The target is a bacterial DUF4276 family protein: MSRQLTWSIVADGGTDLMLVPVIQWAIHRLDPAVEILEPEFRKRRGGVEDFLRTYDSGAMVVFVHRDAENLTLENRLAEFDGVTRADVVPVVPVQMSEAWILFDGAAVAKAAGSPAAEVIAPAIAEIENIANPKERLDELLLHAAGLPAGRRGRNFKRSIAKRRVSVAAYITDYRPLEGVPAFRRFQEVLAERYPYRNLLGQ

The starting design is a 75-residue minibinder: RRRRRRDDDEDDLDEEEIAQMLKLFNLAQQRDEDGLTEEEMMEFFQLFINSPDDGGFSGLLLRFFFLLRRRRRRQ

Co-folded model of the target and the binder:
Amino acid sequence: MSRQLTWSIVADGGTDLMLVPVIQWAIHRLDPAVEILEPEFRKRRGGVEDFLRTYDSGAMVVFVHRDAENLTLENRLAEFDGVTRADVVPVVPVQMSEAWILFDGAAVAKAAGSPAAEVIAPAIAEIENIANPKERLDELLLHAAGLPAGRRGRNFKRSIAKRRVSVAAYITDYRPLEGVPAFRRFQEVLAERYPYRNLLGQ
Amino acid sequence: RRRRRRDDDEDDLDEEEIAQMLKLFNLAQQRDEDGLTEEEMMEFFQLFINSPDDGGFSGLLLRFFFLLRRRRRRQ
């Protein structure tokens, strides 16, 4: 019988759902035997500390997302300094969530509806240097789709949010992100706060 | 404020889309006989991407999940 993990994720917006497969992968990277249950997804209102004072999903662990944006990883993480709960794992991509799904050109091609398209993804070493990963992802999706024009282009753009989020599901291996400093920090905190961490050391 | 306001808002998911995507992600992370093949992954996510914003997608997705589970149990 596998142990079950209940979890929640608190994020800025609906498209940050792309972090769900990333987190699932990271959990299984740490604990391959665990059964991960469907999370509660909650949009955050207000600051992290204030929101967490009243938010409690009852889950074993809560992942709280903040884009680093124009701050350093450490300066964004300082927003969590007042959070004393041991069940909180910060998720802080540099510069935003899309940075963590840009690396897999084949997954981008699939999300564009063009699985045979050759998509040249940014190198892992450059991921945190991309000023606007969302715009970069939209550009890759549009190019993979053949730069559709007119009604076809408008229809493609109407679906762009769903396509961005879908990239995360088409990625089968997030190991390349272990070369990304913000992702490594996320993995470190996850390992420290993982509810079943004491079973892994046995 | 430097954020892309209207474009970001237009590109967000509503609550029904969030719920549907969570179901898809949960199904996609299942392993072994309960998981999705690559072809099923393409079919399900393209169905979600191309669906209208009414309730038709939820019904089709649930029916598809049901048929897939039934087919796989016989194998």

The site centers on two helical stretches of the target, Gly14 to Gln24 and Ser159 to Tyr170. It offers nonpolar surface at Leu17, Val20, Pro21, Val165 and Ala169, with positive charges at Lys43, Lys110, Lys162, Arg163 and Arg164. The binder meets it with an acidic loop and two helices. Nothing here is measured in a laboratory: all structures and changes in binding come from computation. Swaps always refer to the binder, and the starting design serves as the current lead until a variant improves on it.

What does Leu13Tyr/Ile18Met/Phe25Pro/Gln29Tyr do to the loop and first helix? Predicted affinity falls sharply, and the variant cannot be placed reliably on the target. In the current lead, Phe25 covers the target's Leu17, Val20, Pro21, Val165 and Ala169. Proline removes that ring and tends to break helices, making it a plausible culprit, though any of the four swaps could contribute.

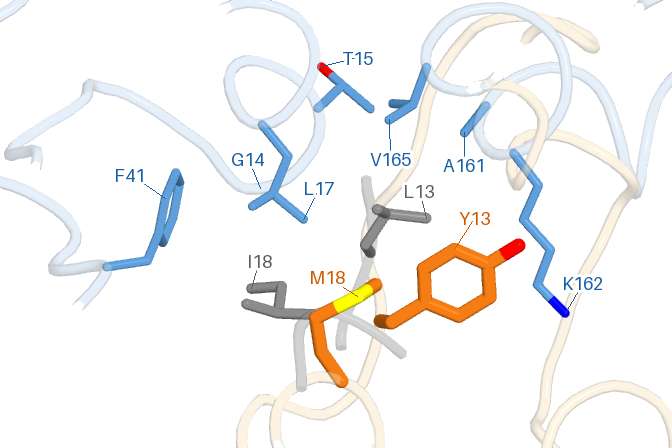
Leu13Tyr and Ile18Met laid onto the earlier pose near the target's Gly14, Leu17, Phe41 and Lys162, with old side chains gray, new ones orange and target residues blue. Here and below, any dashes link polar atoms that lie close in one sampled model; some don't hold up in repeat predictions, and the text doesn't count them.

How does Asp8Glu/Glu17Ser/Leu22Phe/Arg31Tyr fare? It is computed to be strongly unfavorable, with no dependable pose. Serine cannot keep Glu17's salt bridge to the target's Lys162, and phenylalanine adds bulk where Leu22 fits against the target's Leu17, Glu38 and Pro39. Either could matter, but their effects are not separated.

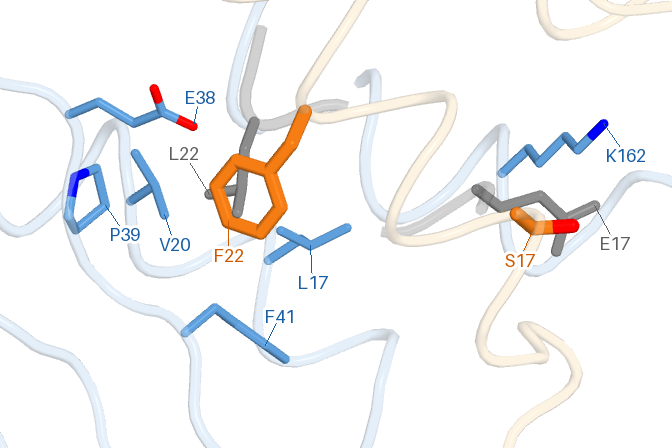
Leu22Phe and Glu17Ser with the target's Leu17, Glu38, Pro39 and Lys162.

What follows from Arg4Lys/Leu22Val/Phe25Ile/Ile49Gly? Predicted affinity drops steeply. The binder shifts, and both Val22 and Ile25 lose touch with the target's Leu17. Gly49 only grazes the target where isoleucine lay along Lys162 and Arg163. Shrinking three interface side chains together probably costs more than new contacts, such as Lys4 against the target's Glu69, can repay.

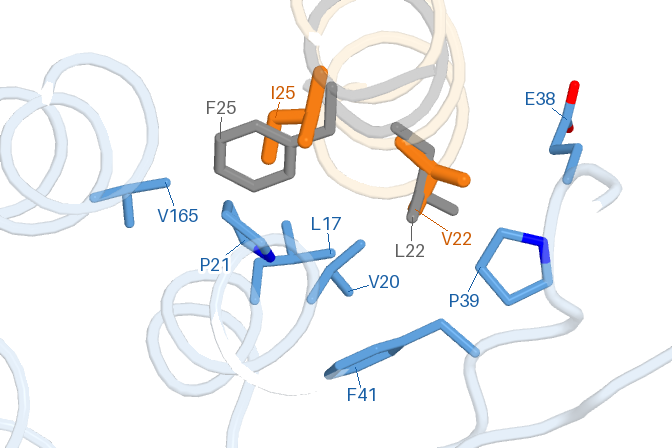
Phe25Ile and Leu22Val with the target's Leu17, Val20, Pro21 and Pro39.

Does Asp12Glu, a slightly longer acid in the loop, make a difference? Predicted affinity holds about level. Aspartate hydrogen-bonds to the target's backbone at Gly14 and Thr15 and pairs with its Lys43. Glutamate keeps only the Gly14 bond, while the binder's Leu13 picks up the target's Thr15. The full aspartate network seems dispensable.

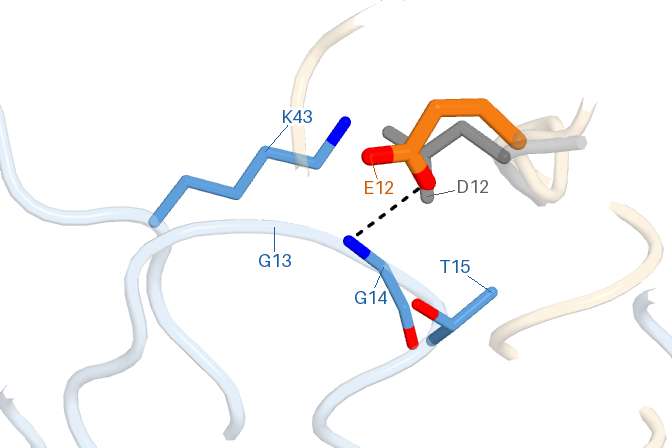
Asp12Glu with the target's Gly13, Gly14, Thr15 and Lys43.

What about Met21Leu/Phe25Met/Met42Pro/Phe48Arg, spread over both helices? A large fall in predicted affinity follows, and no trustworthy complex emerges. Proline may disrupt the second helix where Met42 rests against the target's Lys110, Pro115 and Tyr170. Arginine also brings a positive charge to the position facing the target's Lys162, where repulsion is possible.

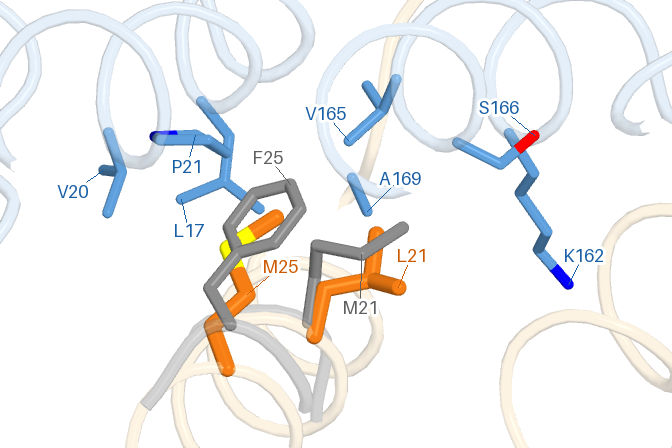
Phe25Met and Met21Leu with the target's Leu17, Pro21, Val165 and Ala169.

Where does Asp12Gly/Glu17Val/Leu22Phe/Phe48Pro take the design? The combination is computed to be highly unfavorable, and its position on the target is uncertain. It removes the acids that pair with the target's Lys43 and Lys162, enlarges residue 22 and puts proline into the second helix. Lost attraction, crowding and helix distortion are all candidates.

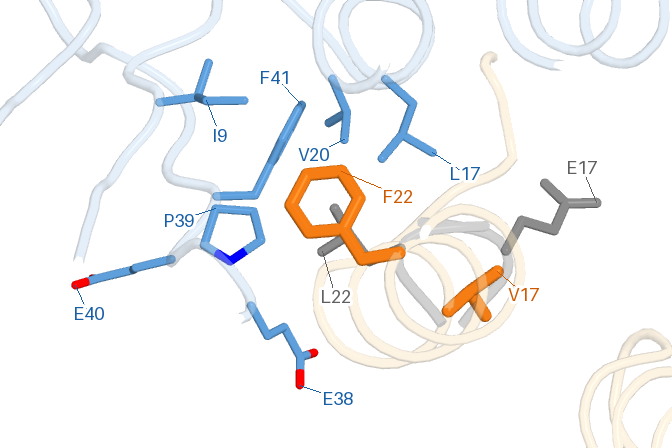
Leu22Phe and Glu17Val with the target's Leu17, Glu38, Pro39 and Phe41.

How does the interface respond to Glu17Thr/Leu22Tyr/Gln46Phe/Asp53Tyr? Predicted affinity falls a long way, with no convincing pose to inspect. Phenylalanine lacks the amide that lets Gln46 hydrogen-bond to the target's Lys110 backbone. Once again, an aromatic residue 22 arrives together with the loss of Glu17, so the two remain confounded.

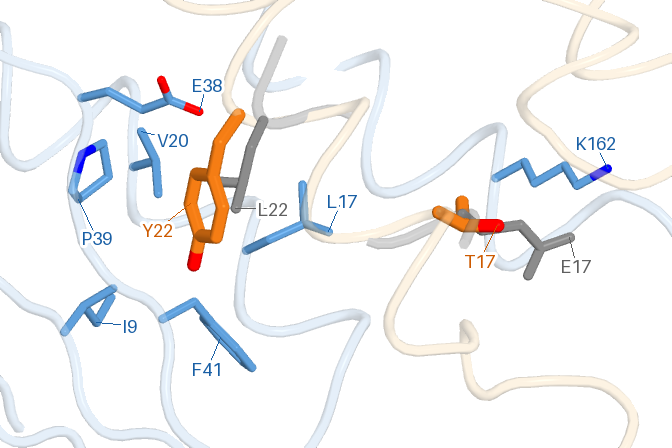
Leu22Tyr and Glu17Thr with the target's Leu17, Glu38, Pro39 and Lys162.

What happens when Ile18Gly removes a side chain from the first helix? The computed effect is roughly neutral. Isoleucine touches the target's Gly14, Leu17 and Phe41, whereas glycine merely brushes Leu17, and the binder's Met21 loses its own contact with that leucine. Residue 18 apparently contributes less than its contacts suggest.

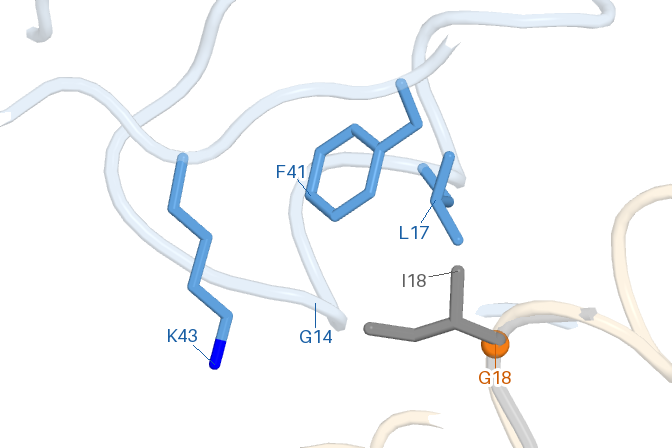
Ile18Gly with the target's Gly14, Leu17, Phe41 and Lys43.

What is the effect of Leu13Gly/Leu22Phe/Gln46Phe/Ile49Val? Predicted affinity sinks far below that of the current lead. In a shifted pose, Phe22 sits against the target's Leu17, Met18, Pro21 and Val165, but Gly13 and Phe46 make no lasting contact. The binder's Asp11 loses its salt bridge to the target's Arg164, and Asp12 loses its bonds to the target's backbone. Good local packing for one ring evidently does not rescue the whole variant.

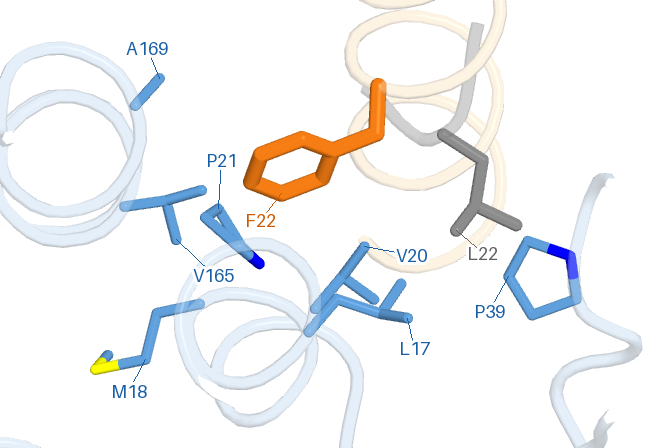
Leu22Phe with the target's Leu17, Met18, Pro21 and Val165.

How does a polar side chain fare in Ile18Gln? Predicted affinity hardly moves. Glutamine still reaches the target's Gly14 and Leu17, but not Phe41. The binder's Asp12 gives up its salt bridge, while Asp11 gains a backbone hydrogen bond with the target's Arg164. Together with the glycine result, this suggests that position 18 need not be hydrophobic.

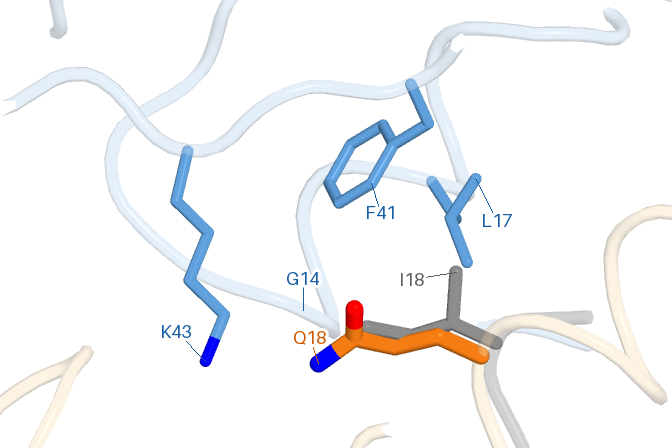
Ile18Gln with the target's Gly14, Leu17, Phe41 and Lys43.

What comes of Leu13Trp/Met21Tyr/Phe25Val/Arg31Ser? The variant is computed to bind about as well as the current lead. The pose shifts, and Val25 retains only the target's Pro21. Trp13, however, spreads onto the target's Thr15, Leu17 and Val165, and Tyr21 hydrogen-bonds to the Val165 backbone. These rings may compensate for the one removed. The binder's Asp11 and Asp12 lose polar links, while its Glu10 pairs with the target's Lys134 but also nears the like-charged Glu98.

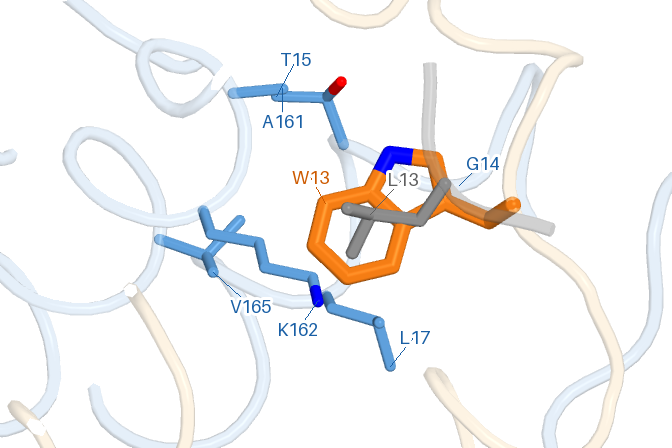
Leu13Trp with the target's Gly14, Thr15, Leu17, Ala161, Lys162 and Val165.

Does Leu22Asn/Phe25Leu/Phe48Gln/Ser51Tyr change the picture? Predicted affinity stays much the same. Leu25 covers most of the old patch, missing only the target's Ala169. Asn22 hydrogen-bonds to the target's Pro39 backbone, perhaps offsetting the lost salt bridge between binder Lys23 and target Glu38. Gln48 keeps phenylalanine's contacts with the target's Lys162, including a backbone hydrogen bond, and Tyr51 stays off the interface.

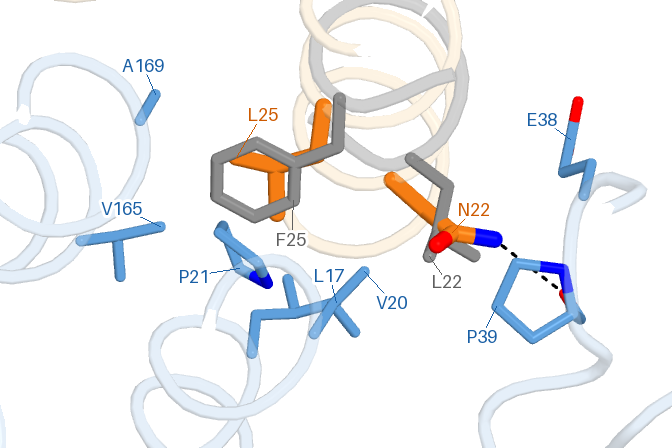
Phe25Leu and Leu22Asn with the target's Leu17, Val20, Pro21, Pro39 and Val165.

What does Phe25Tyr/Met42His/Phe45Val/Asn50Glu bring? Predicted affinity rises, and this variant becomes the current lead. Tyr25 keeps a ring on the nonpolar patch, extends to the target's Met18 and Ala168, and hydrogen-bonds to its Val165 backbone. His42 trades methionine's packing for a hydrogen bond to the target's Tyr170. The smaller Val45 touches only that tyrosine, and Glu50 has no consistent partner. The new hydrogen bonds are a reasonable explanation, but no swap can be credited individually.

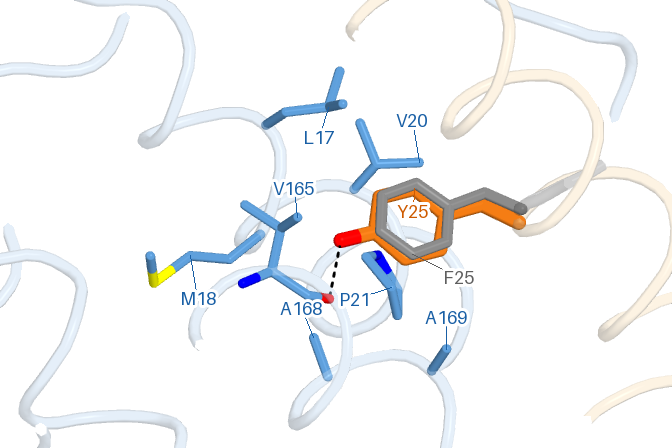
Phe25Tyr with the target's Leu17, Met18, Val20, Pro21, Val165, Ala168 and Ala169.

Does Arg4Ser, near the binder's N-terminus, matter? Predicted affinity is essentially unchanged from the new lead. Neither side chain engages the target persistently, which fits the lack of effect from removing this charge.

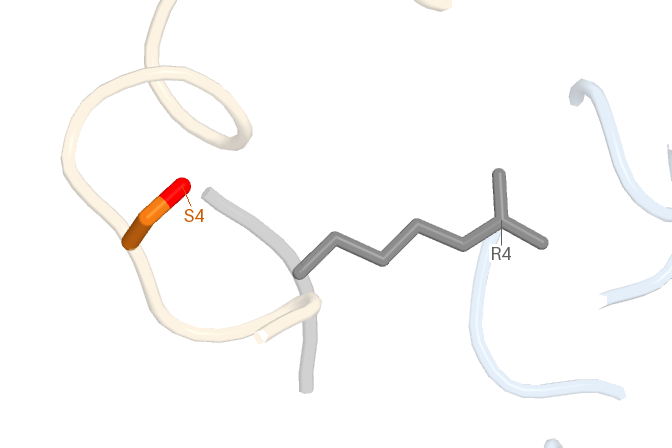
Arg4Ser with the old binder laid onto the new pose and no target residue near enough to draw.

What does a larger ring do in Phe48Trp? It is computed to be about neutral. Tryptophan, like phenylalanine, lies against the target's Lys162 and Val165 and keeps the backbone hydrogen bond to Lys162. The extra bulk finds no new partner, and the binder's Leu13 loses the target's Ala161, Lys162 and Val165. Phenylalanine stays.

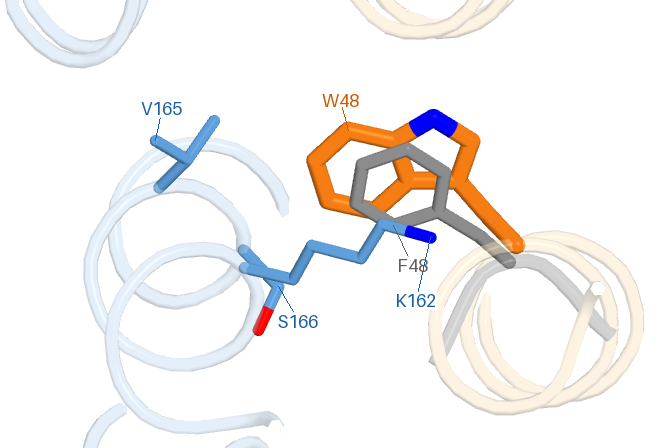
Phe48Trp with the target's Lys162, Val165 and Ser166.

How does Asp34Tyr, in the first helix, turn out? The swap is computed to be favorable and joins the current lead. Neither residue makes sustained contact with the target, so direct contacts do not explain the gain. The pose shifts: the binder's Leu13 gains a backbone hydrogen bond with the target's Lys43, and its Gln29 bonds to the target's Gln24. Meanwhile, Leu13 and Glu17 lose their links to the target's Lys162. An indirect effect on the binder's shape or placement is possible.

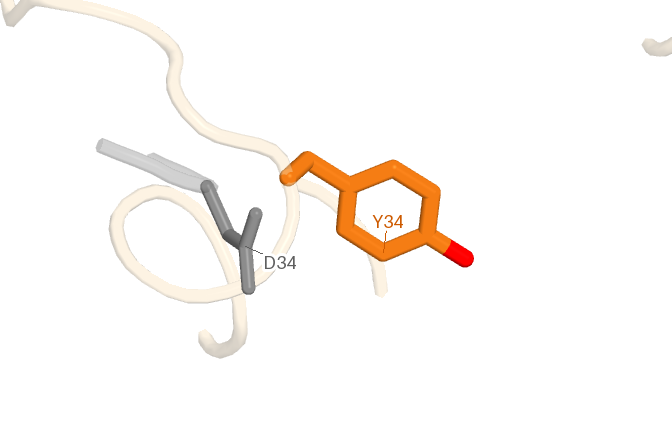
Asp34Tyr with the old binder laid onto the new pose and no target residue within drawing range.

The best design carries Phe25Tyr/Asp34Tyr/Met42His/Phe45Val/Asn50Glu. Its predicted affinity is far above the starting design's, and its interface is modelled with confidence.

Its sequence is: RRRRRRDDDEDDLDEEEIAQMLKLYNLAQQRDEYGLTEEEMHEFVQLFIESPDDGGFSGLLLRFFFLLRRRRRRQ

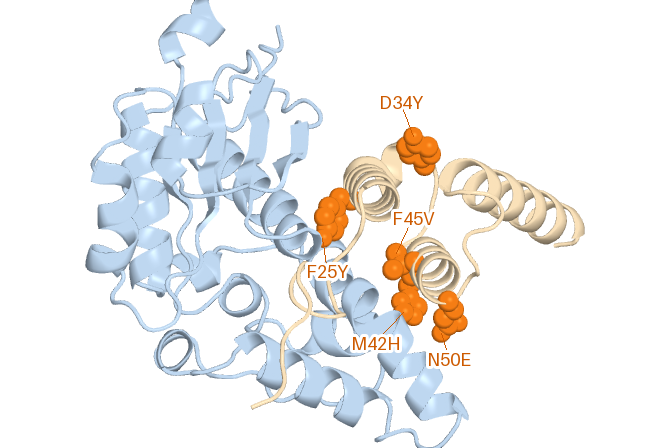
The final complex, with the target pale blue, the binder pale orange and side chains that differ from the start as orange spheres.

For this target, the predictions favor nonpolar cover over Leu17, Val20, Pro21 and Val165, supplied by the binder's Leu13, Met21, Leu22 and Tyr25. Tyrosine suits position 25, combining broad packing with a hydrogen bond to the target's backbone, although smaller residues are tolerated in some combinations. On the second helix, the favored arrangement has His42 and Gln46 hydrogen-bonding to the target's Tyr170, Val45 beside that ring, and Ile49 along the target's Lys162 and Arg163. Acids complement the basic rim: in the final model, binder Asp11, Asp12 and Glu50 pair with target Arg164, Lys43 and Arg163, respectively.

There is latitude at binder positions 4 and 18, and position 48 accepts glutamine or tryptophan. Tyrosine is preferred to aspartate at 34, despite lying off the interface. The predictions argue against proline in either helix, aromatic residues at 22, phenylalanine at 46 and smaller side chains at 49, with the caution that each appears only alongside other swaps.